The target is a DUF4387 domain-containing protein.

Target sequence: MPEANTRTIGDVASLVRAKNAGPFWLTLEVFFPDSASYRAVQESGVITGTSVAELYNTPEAGVQIFNLDALHVIKISFPRPTTQGAFADRDMHSGQQSTPLAQLPLPR

Starting nanobody, numbered sequentially along its chain: QWQLVESGGGLVQAGGSLRLSCTASGFTVEDYIMAWYRQTAGNEREWVAFITDDDLKVYAKSVKGRFTISRDNAKNTVYLQMNSLKPEDTAVYYCATIDDGAPQPSVSGYWGQGTPVTVSS

Every structure and binding verdict here comes from prediction rather than measurement.

Q: The first step makes V107->A and G109->V in the binder's CDR3 loop. V107 has no stable target contact, and G109 grazes target L71. What happens?

A: The pair outperforms the start in silico and becomes the running best. A107 nestles against target F66 and L68, and V109 against L68 and L71. Covering this hydrophobic patch probably explains the gain.

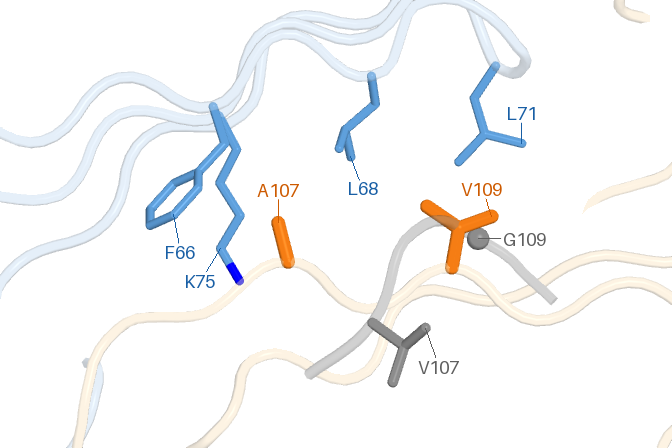
G109->V and V107->A, old side chains gray and new ones orange, with target F66, L68, L71 and K75 in blue. Each close-up shows one of several predicted models, with close polar atoms joined by dashes; some don't hold up in repeat predictions, and the text doesn't count them.

Q: What about D99->K, P103->E and Q104->R in CDR3? D99 brushes target K75, P103 skims A21, G22 and W25, and Q104 just reaches W25.

A: The design ranks better, so all three carry forward. E103 only grazes target W25, K99 and R104 find no lasting partner, and binder S106 loses a backbone hydrogen bond to target K75. These contacts don't explain the improvement.

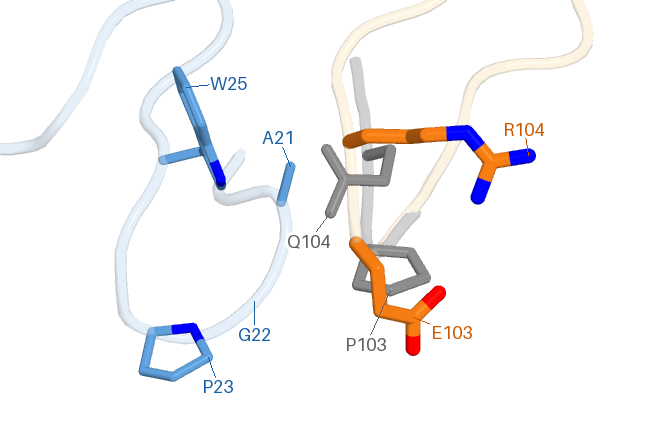
P103->E and Q104->R beside target A21, G22, P23 and W25.

Q: How do A102->P, P105->N and S106->T fare? Binder P105 rests against target W25, Q64, F66 and S77. A102 lightly touches target A21 and G22, and S106 brushes F66 and K75.

A: They underperform in silico and are dropped. P102 gains a backbone hydrogen bond with target G22, but N105 packs only against S77, which may cost more than the bond returns.

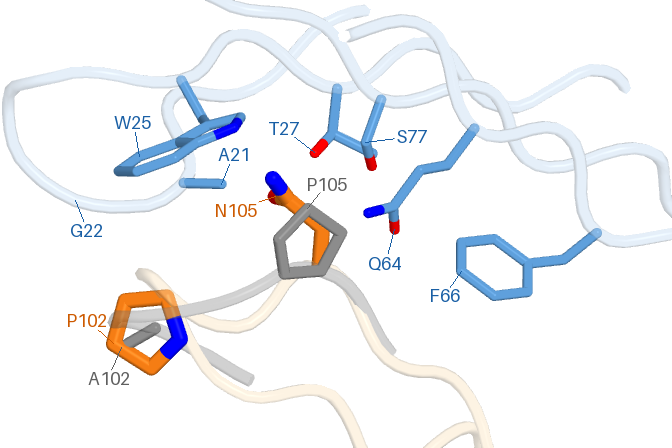
P105->N and A102->P with target G22, W25, Q64, F66 and S77.

Q: And just P105->N and S106->T, replacing the same residues beside target F66?

A: This version ranks far worse than the running best. N105 merely skims target Q64 and F66, while T106 keeps serine's light contacts. Proline's rigid, nonpolar ring probably suits this aromatic surface better than a polar amide.

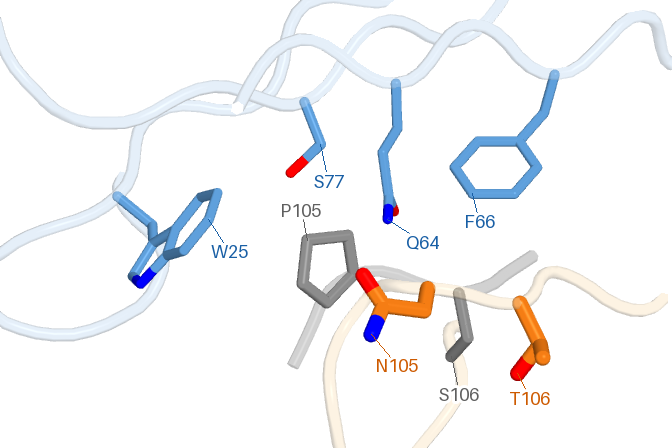
P105->N and S106->T with target W25, Q64, F66 and S77.

Q: What follows from P105->L, in the site around target W25 and F66, with V109->I, where valine meets target L68 and L71?

A: A much weaker binder is expected. I109 keeps valine's partners, but L105 only brushes target Q64 and F66, and binder A107 stops packing against F66. Hydrophobicity alone seems a poor substitute for proline's shape.

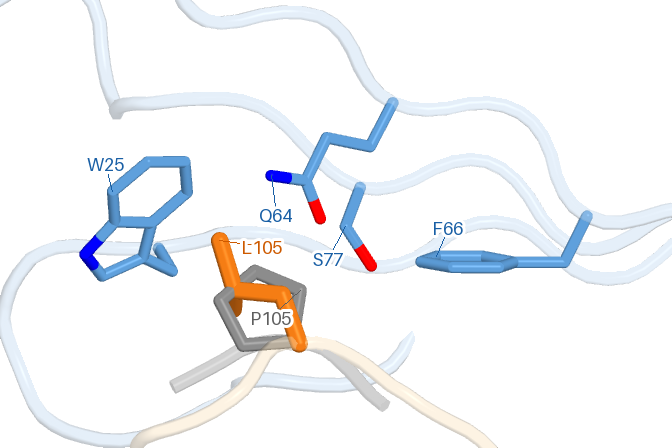
P105->L with target W25, Q64, F66 and S77.

Q: Suppose P105->N, at that same aromatic site, comes with V58->K in CDR2, where valine grazes target S14 and L15?

A: The pair is predicted to be harmless but no improvement, so the running best stays. K58 hydrogen-bonds to the backbone of target S14, and N105 packs only against Q64. Binder R104 settles on target W25, and S106 regains its bond to K75. These additions may offset losing proline.

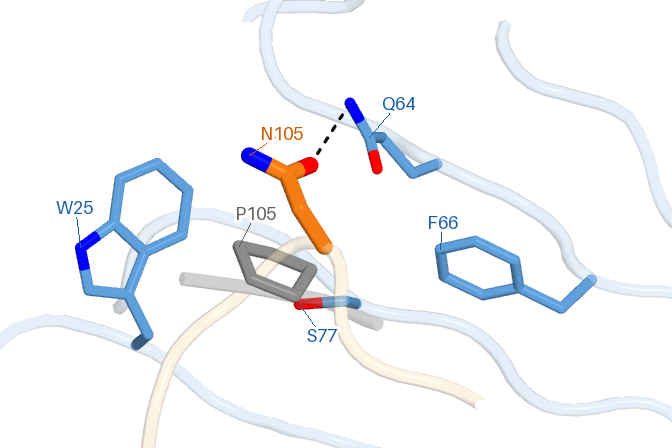
P105->N among target W25, Q64, F66 and S77.

Q: This step pairs A102->P, at the edge of target A21 and G22, with P105->N, where proline lies against W25 and F66. How does it compare?

A: By the model, it is less likely to bind. P102 has no stable partner, and N105 hardly reaches target Q64 and F66. Binder R104 again meets target W25, apparently too little compensation here.

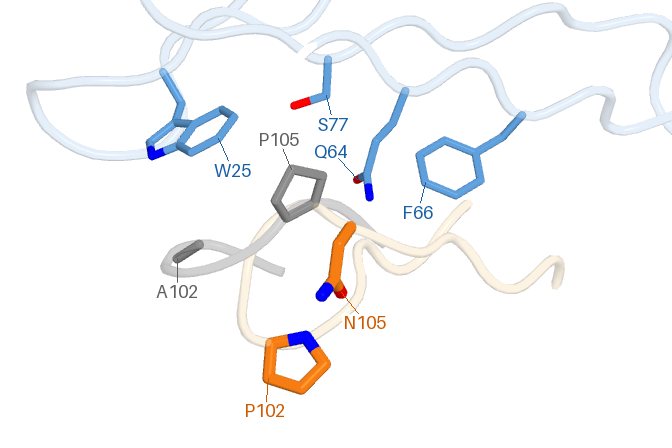
P105->N and A102->P with target W25, Q64, F66 and S77.

Q: What do I33->Q in CDR1 and A107->W do? I33 leans on target F31, while A107 sits against F66, L68 and K75.

A: Together they are predicted to be harmful. Both positions keep their partners, and Q33 adds a hydrogen bond to target R17, but binder E44 loses one to target S35. Bulky tryptophan may shift the fit, though neither substitution is tested alone.

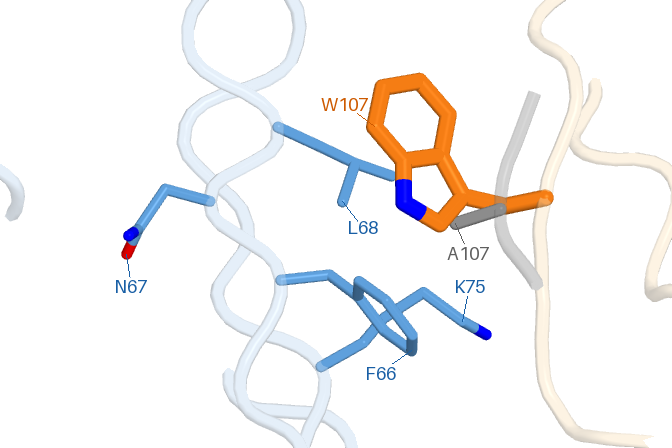
A107->W with target F66, L68 and K75.

Q: In CDR2, D53 forms a salt bridge with target R17, and L56 brushes L15. What comes of D53->K and L56->F?

A: The design underperforms badly in silico. F56 packs against target L15, but K53 holds no contact. Replacing a negative charge with a positive one beside arginine is the likely problem.

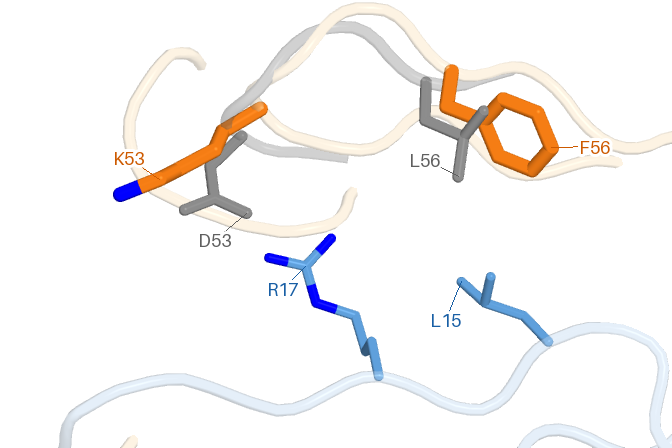
L56->F and D53->K with target L15 and R17.

Q: How about I33->F, I98->M and A102->P? I33 touches target F31, I98 in CDR3 rests on L68 and L71, and A102 skims A21 and G22.

A: The trio ranks worse. F33 keeps target F31 and M98 adds it, while P102 loses touch and binder P105 slips from target Q64. The contacts point to no clear culprit.

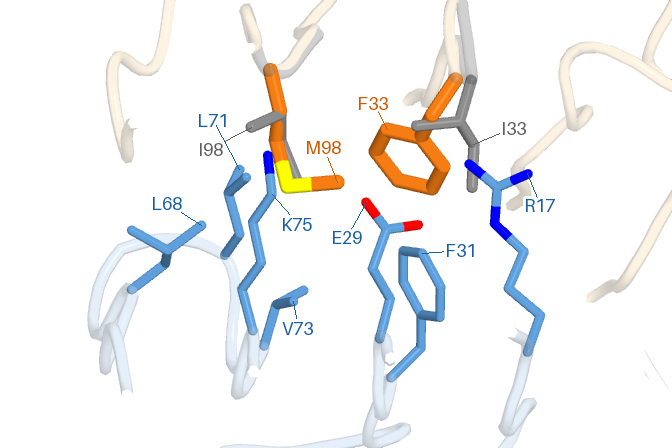
I98->M and I33->F with target F31, L68 and L71.

Q: What if V58->K joins S106->T? V58 has only glancing contact with target S14 and L15, as S106 does with F66 and K75.

A: This pair is predicted to be helpful and enters the running best. K58 only grazes target S14, while the backbone of T106 hydrogen-bonds to K75. With binder P105 intact, branched threonine may steady the loop, but either substitution could be responsible.

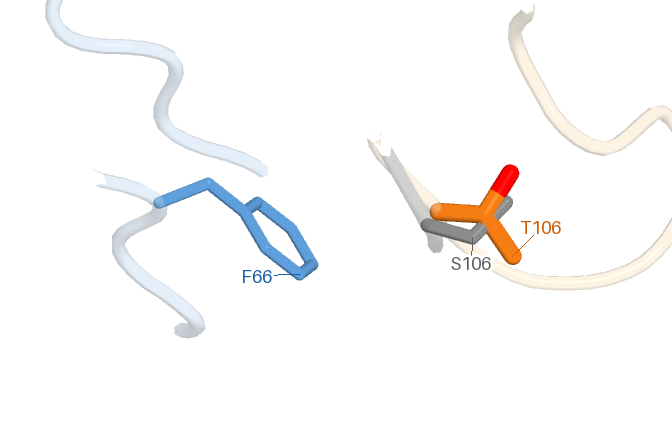
S106->T beside target F66.

Q: In CDR3, G101 just reaches target A21, and E103 brushes W25. What is the effect of G101->M and E103->V?

A: Binding becomes much less likely, by the model. Both new residues touch the target only lightly, and binder A102 gains a backbone hydrogen bond with target G22. The contacts leave the drop unexplained, though the loop may need glycine's flexibility.

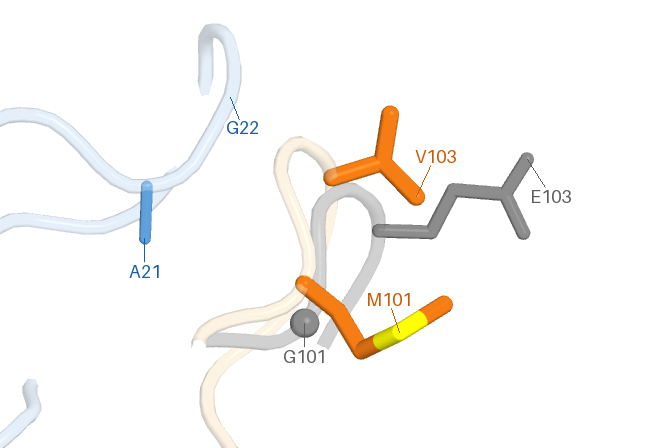
E103->V and G101->M with target A21 and G22.

Q: Binder D100 forms salt bridges with target K19 and K75, despite sitting near the negative E29, and A107 meets F66 and L68. How do D100->R and A107->E fare?

A: They rank far worse. R100 loses the bridges, E107 has no stable contact, and binder P105 and T106 lose contacts too. Arginine is probably repelled by the lysines, while glutamate would be costly to bury on a hydrophobic patch.

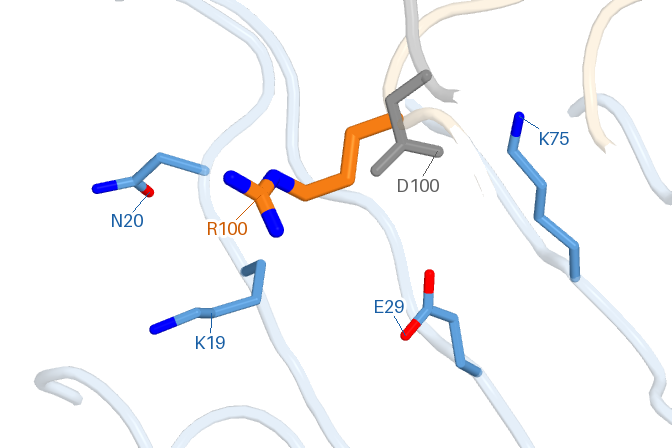
D100->R with target K19, N20, E29 and K75.

Q: What about P105->Y, A107->P and V109->M? The old residues span the target surface from W25 across F66 to L68 and L71.

A: The model expects a far weaker binder. P107 keeps alanine's partners, but Y105 and M109 make only faint contact, and binder E44 loses its hydrogen bonds to target S35 and H72. The larger side chains may displace the whole nanobody.

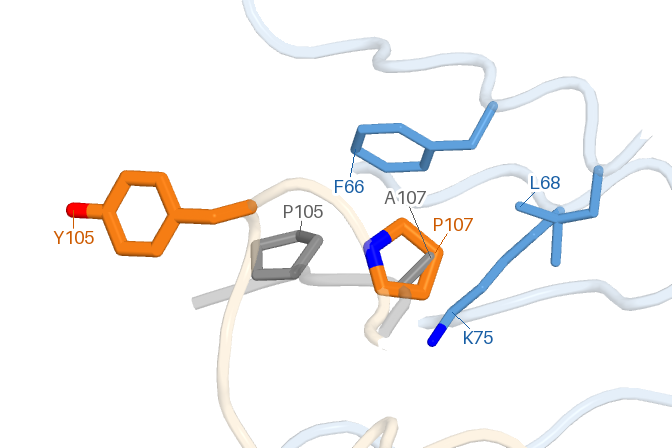
P105->Y and A107->P with target F66, L68 and K75, the old binder overlaid on the new pose.

Q: This step combines A102->P with S108->R. A102 skims target A21 and G22, and S108 has no regular partner. What results?

A: The ranking is essentially unchanged, and neither is kept. P102 brushes target A21, G22 and P23, and R108 stays unengaged. Both positions seem peripheral.

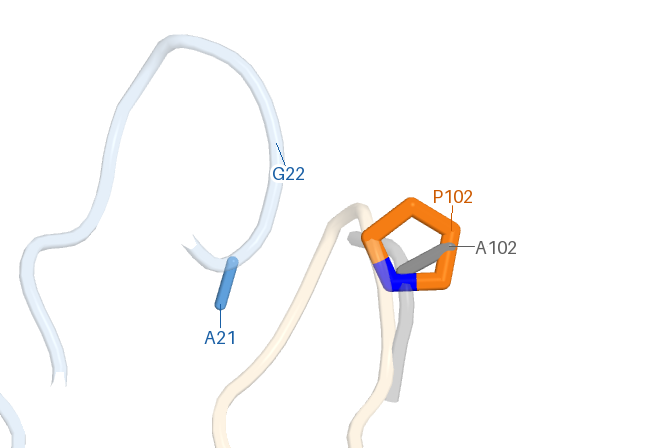
A102->P beside target A21 and G22.

Q: And I98->V with D100->T? I98 lies against target F31, L68 and L71, while D100 pairs with K19 and K75.

A: The predicted harm is large. V98 packs against target L68 and K75 but gives up F31 and L71, and T100 offers K75 just a hydrogen bond. Shorter reach and lost charge could both contribute.

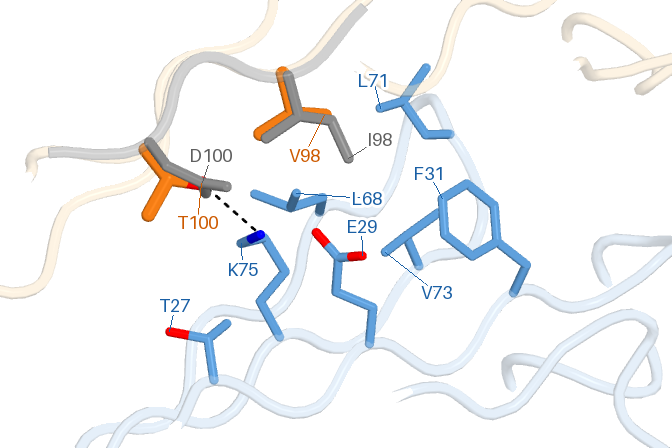
I98->V and D100->T with target F31, L68, L71 and K75.

Q: What happens with D53->S, L56->Y and D100->M? D53 pairs with target R17, L56 grazes L15, and D100 bridges K19 and K75.

A: The design underperforms by a wide margin in silico. The model cannot place it reliably, so its contacts are unknown. Removing both acidic partners of the target's basic patch is a plausible cause.

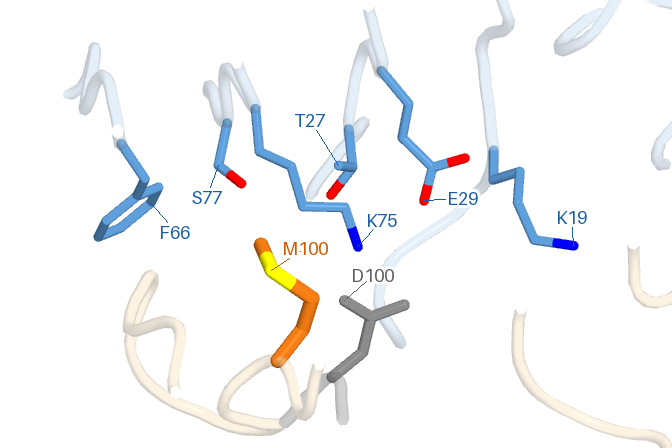
D100->M with target K19, E29 and K75.

Q: T52 in CDR2 lightly touches target L15 and R17, and P105 sits among W25, Q64, F66 and S77. How do T52->Q and P105->T compare?

A: They rank far below the running best. Q52 gains packing against target L15, but T105 retains only W25 and Q64. Binder F50 and A107 also come away from target F31 and F66, respectively, suggesting a looser fit around both loops.

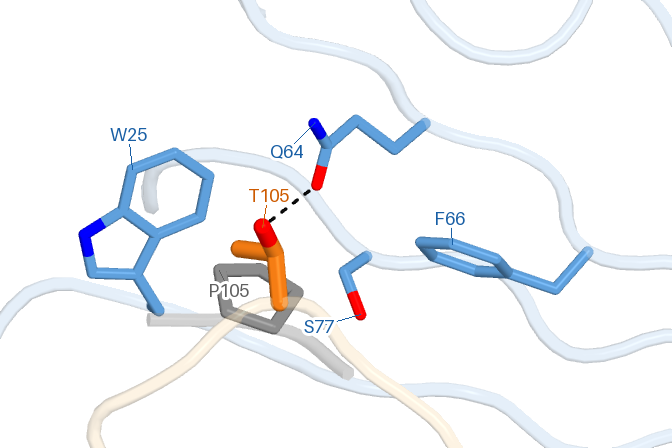
P105->T with target W25, Q64, F66 and S77.

Q: What of I33->P and I98->M? Both isoleucines touch target F31, and I98 also meets L68 and L71.

A: A weaker binder is expected. M98 extends to target E29 and V73, but P33 only skims R17 and F31, and binder E44, F50 and A107 lose contacts. Methionine's extra reach apparently fails to cover those losses.

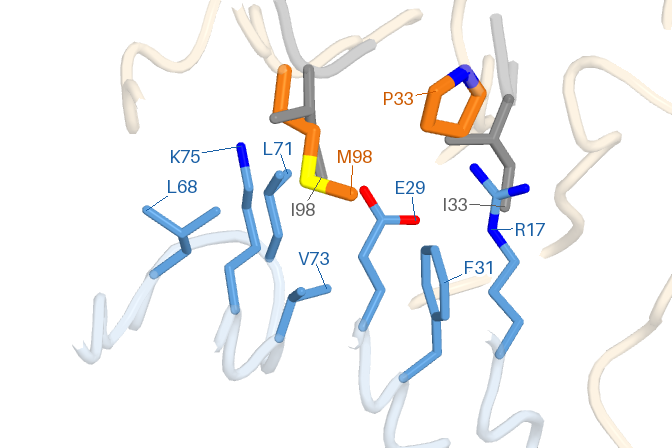
I98->M and I33->P with target R17, E29, F31, L68, L71 and V73.

The best design overall carries V58->K, D99->K, P103->E, Q104->R, S106->T, V107->A and G109->V. It ranks far better than the start, with a confidently predicted interface.

Final sequence: QWQLVESGGGLVQAGGSLRLSCTASGFTVEDYIMAWYRQTAGNEREWVAFITDDDLKKYAKSVKGRFTISRDNAKNTVYLQMNSLKPEDTAVYYCATIKDGAERPTASVYWGQGTPVTVSS

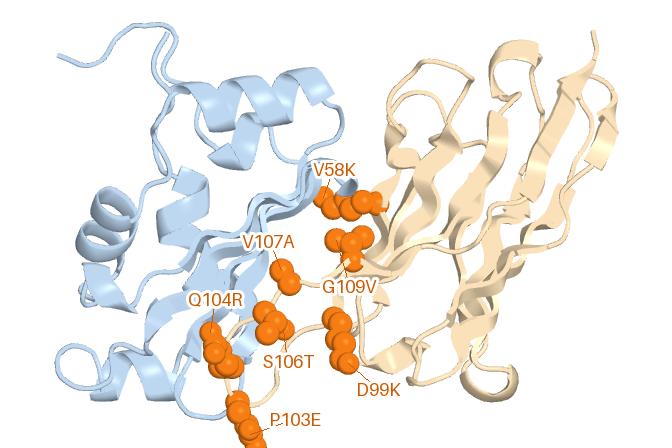
The final complex, with the target pale blue, the binder pale orange and side chains that differ from the start as orange spheres.

The predictions favor a binder that covers the target's hydrophobic surface with closely fitting nonpolar side chains: P105 against target W25 and F66, A107 against F66 and L68, V109 against L68 and L71, and I33 and I98 against F31. They also favor acidic binder residues facing the basic patch, with D53 at target R17 and D100 at target K19 and K75. Binder Y37, W47, F50 and W111 add aromatic packing and E44 adds polar contacts, though none of these is varied.

Because substitutions come in groups, single-position lessons remain inferences. Still, the predictions argue against neutralizing or reversing either aspartate, replacing binder I33, I98 or P105, or putting bulk or negative charge at position 107. A new contact seldom improves the modelled outcome when established packing or a salt bridge is lost along with it.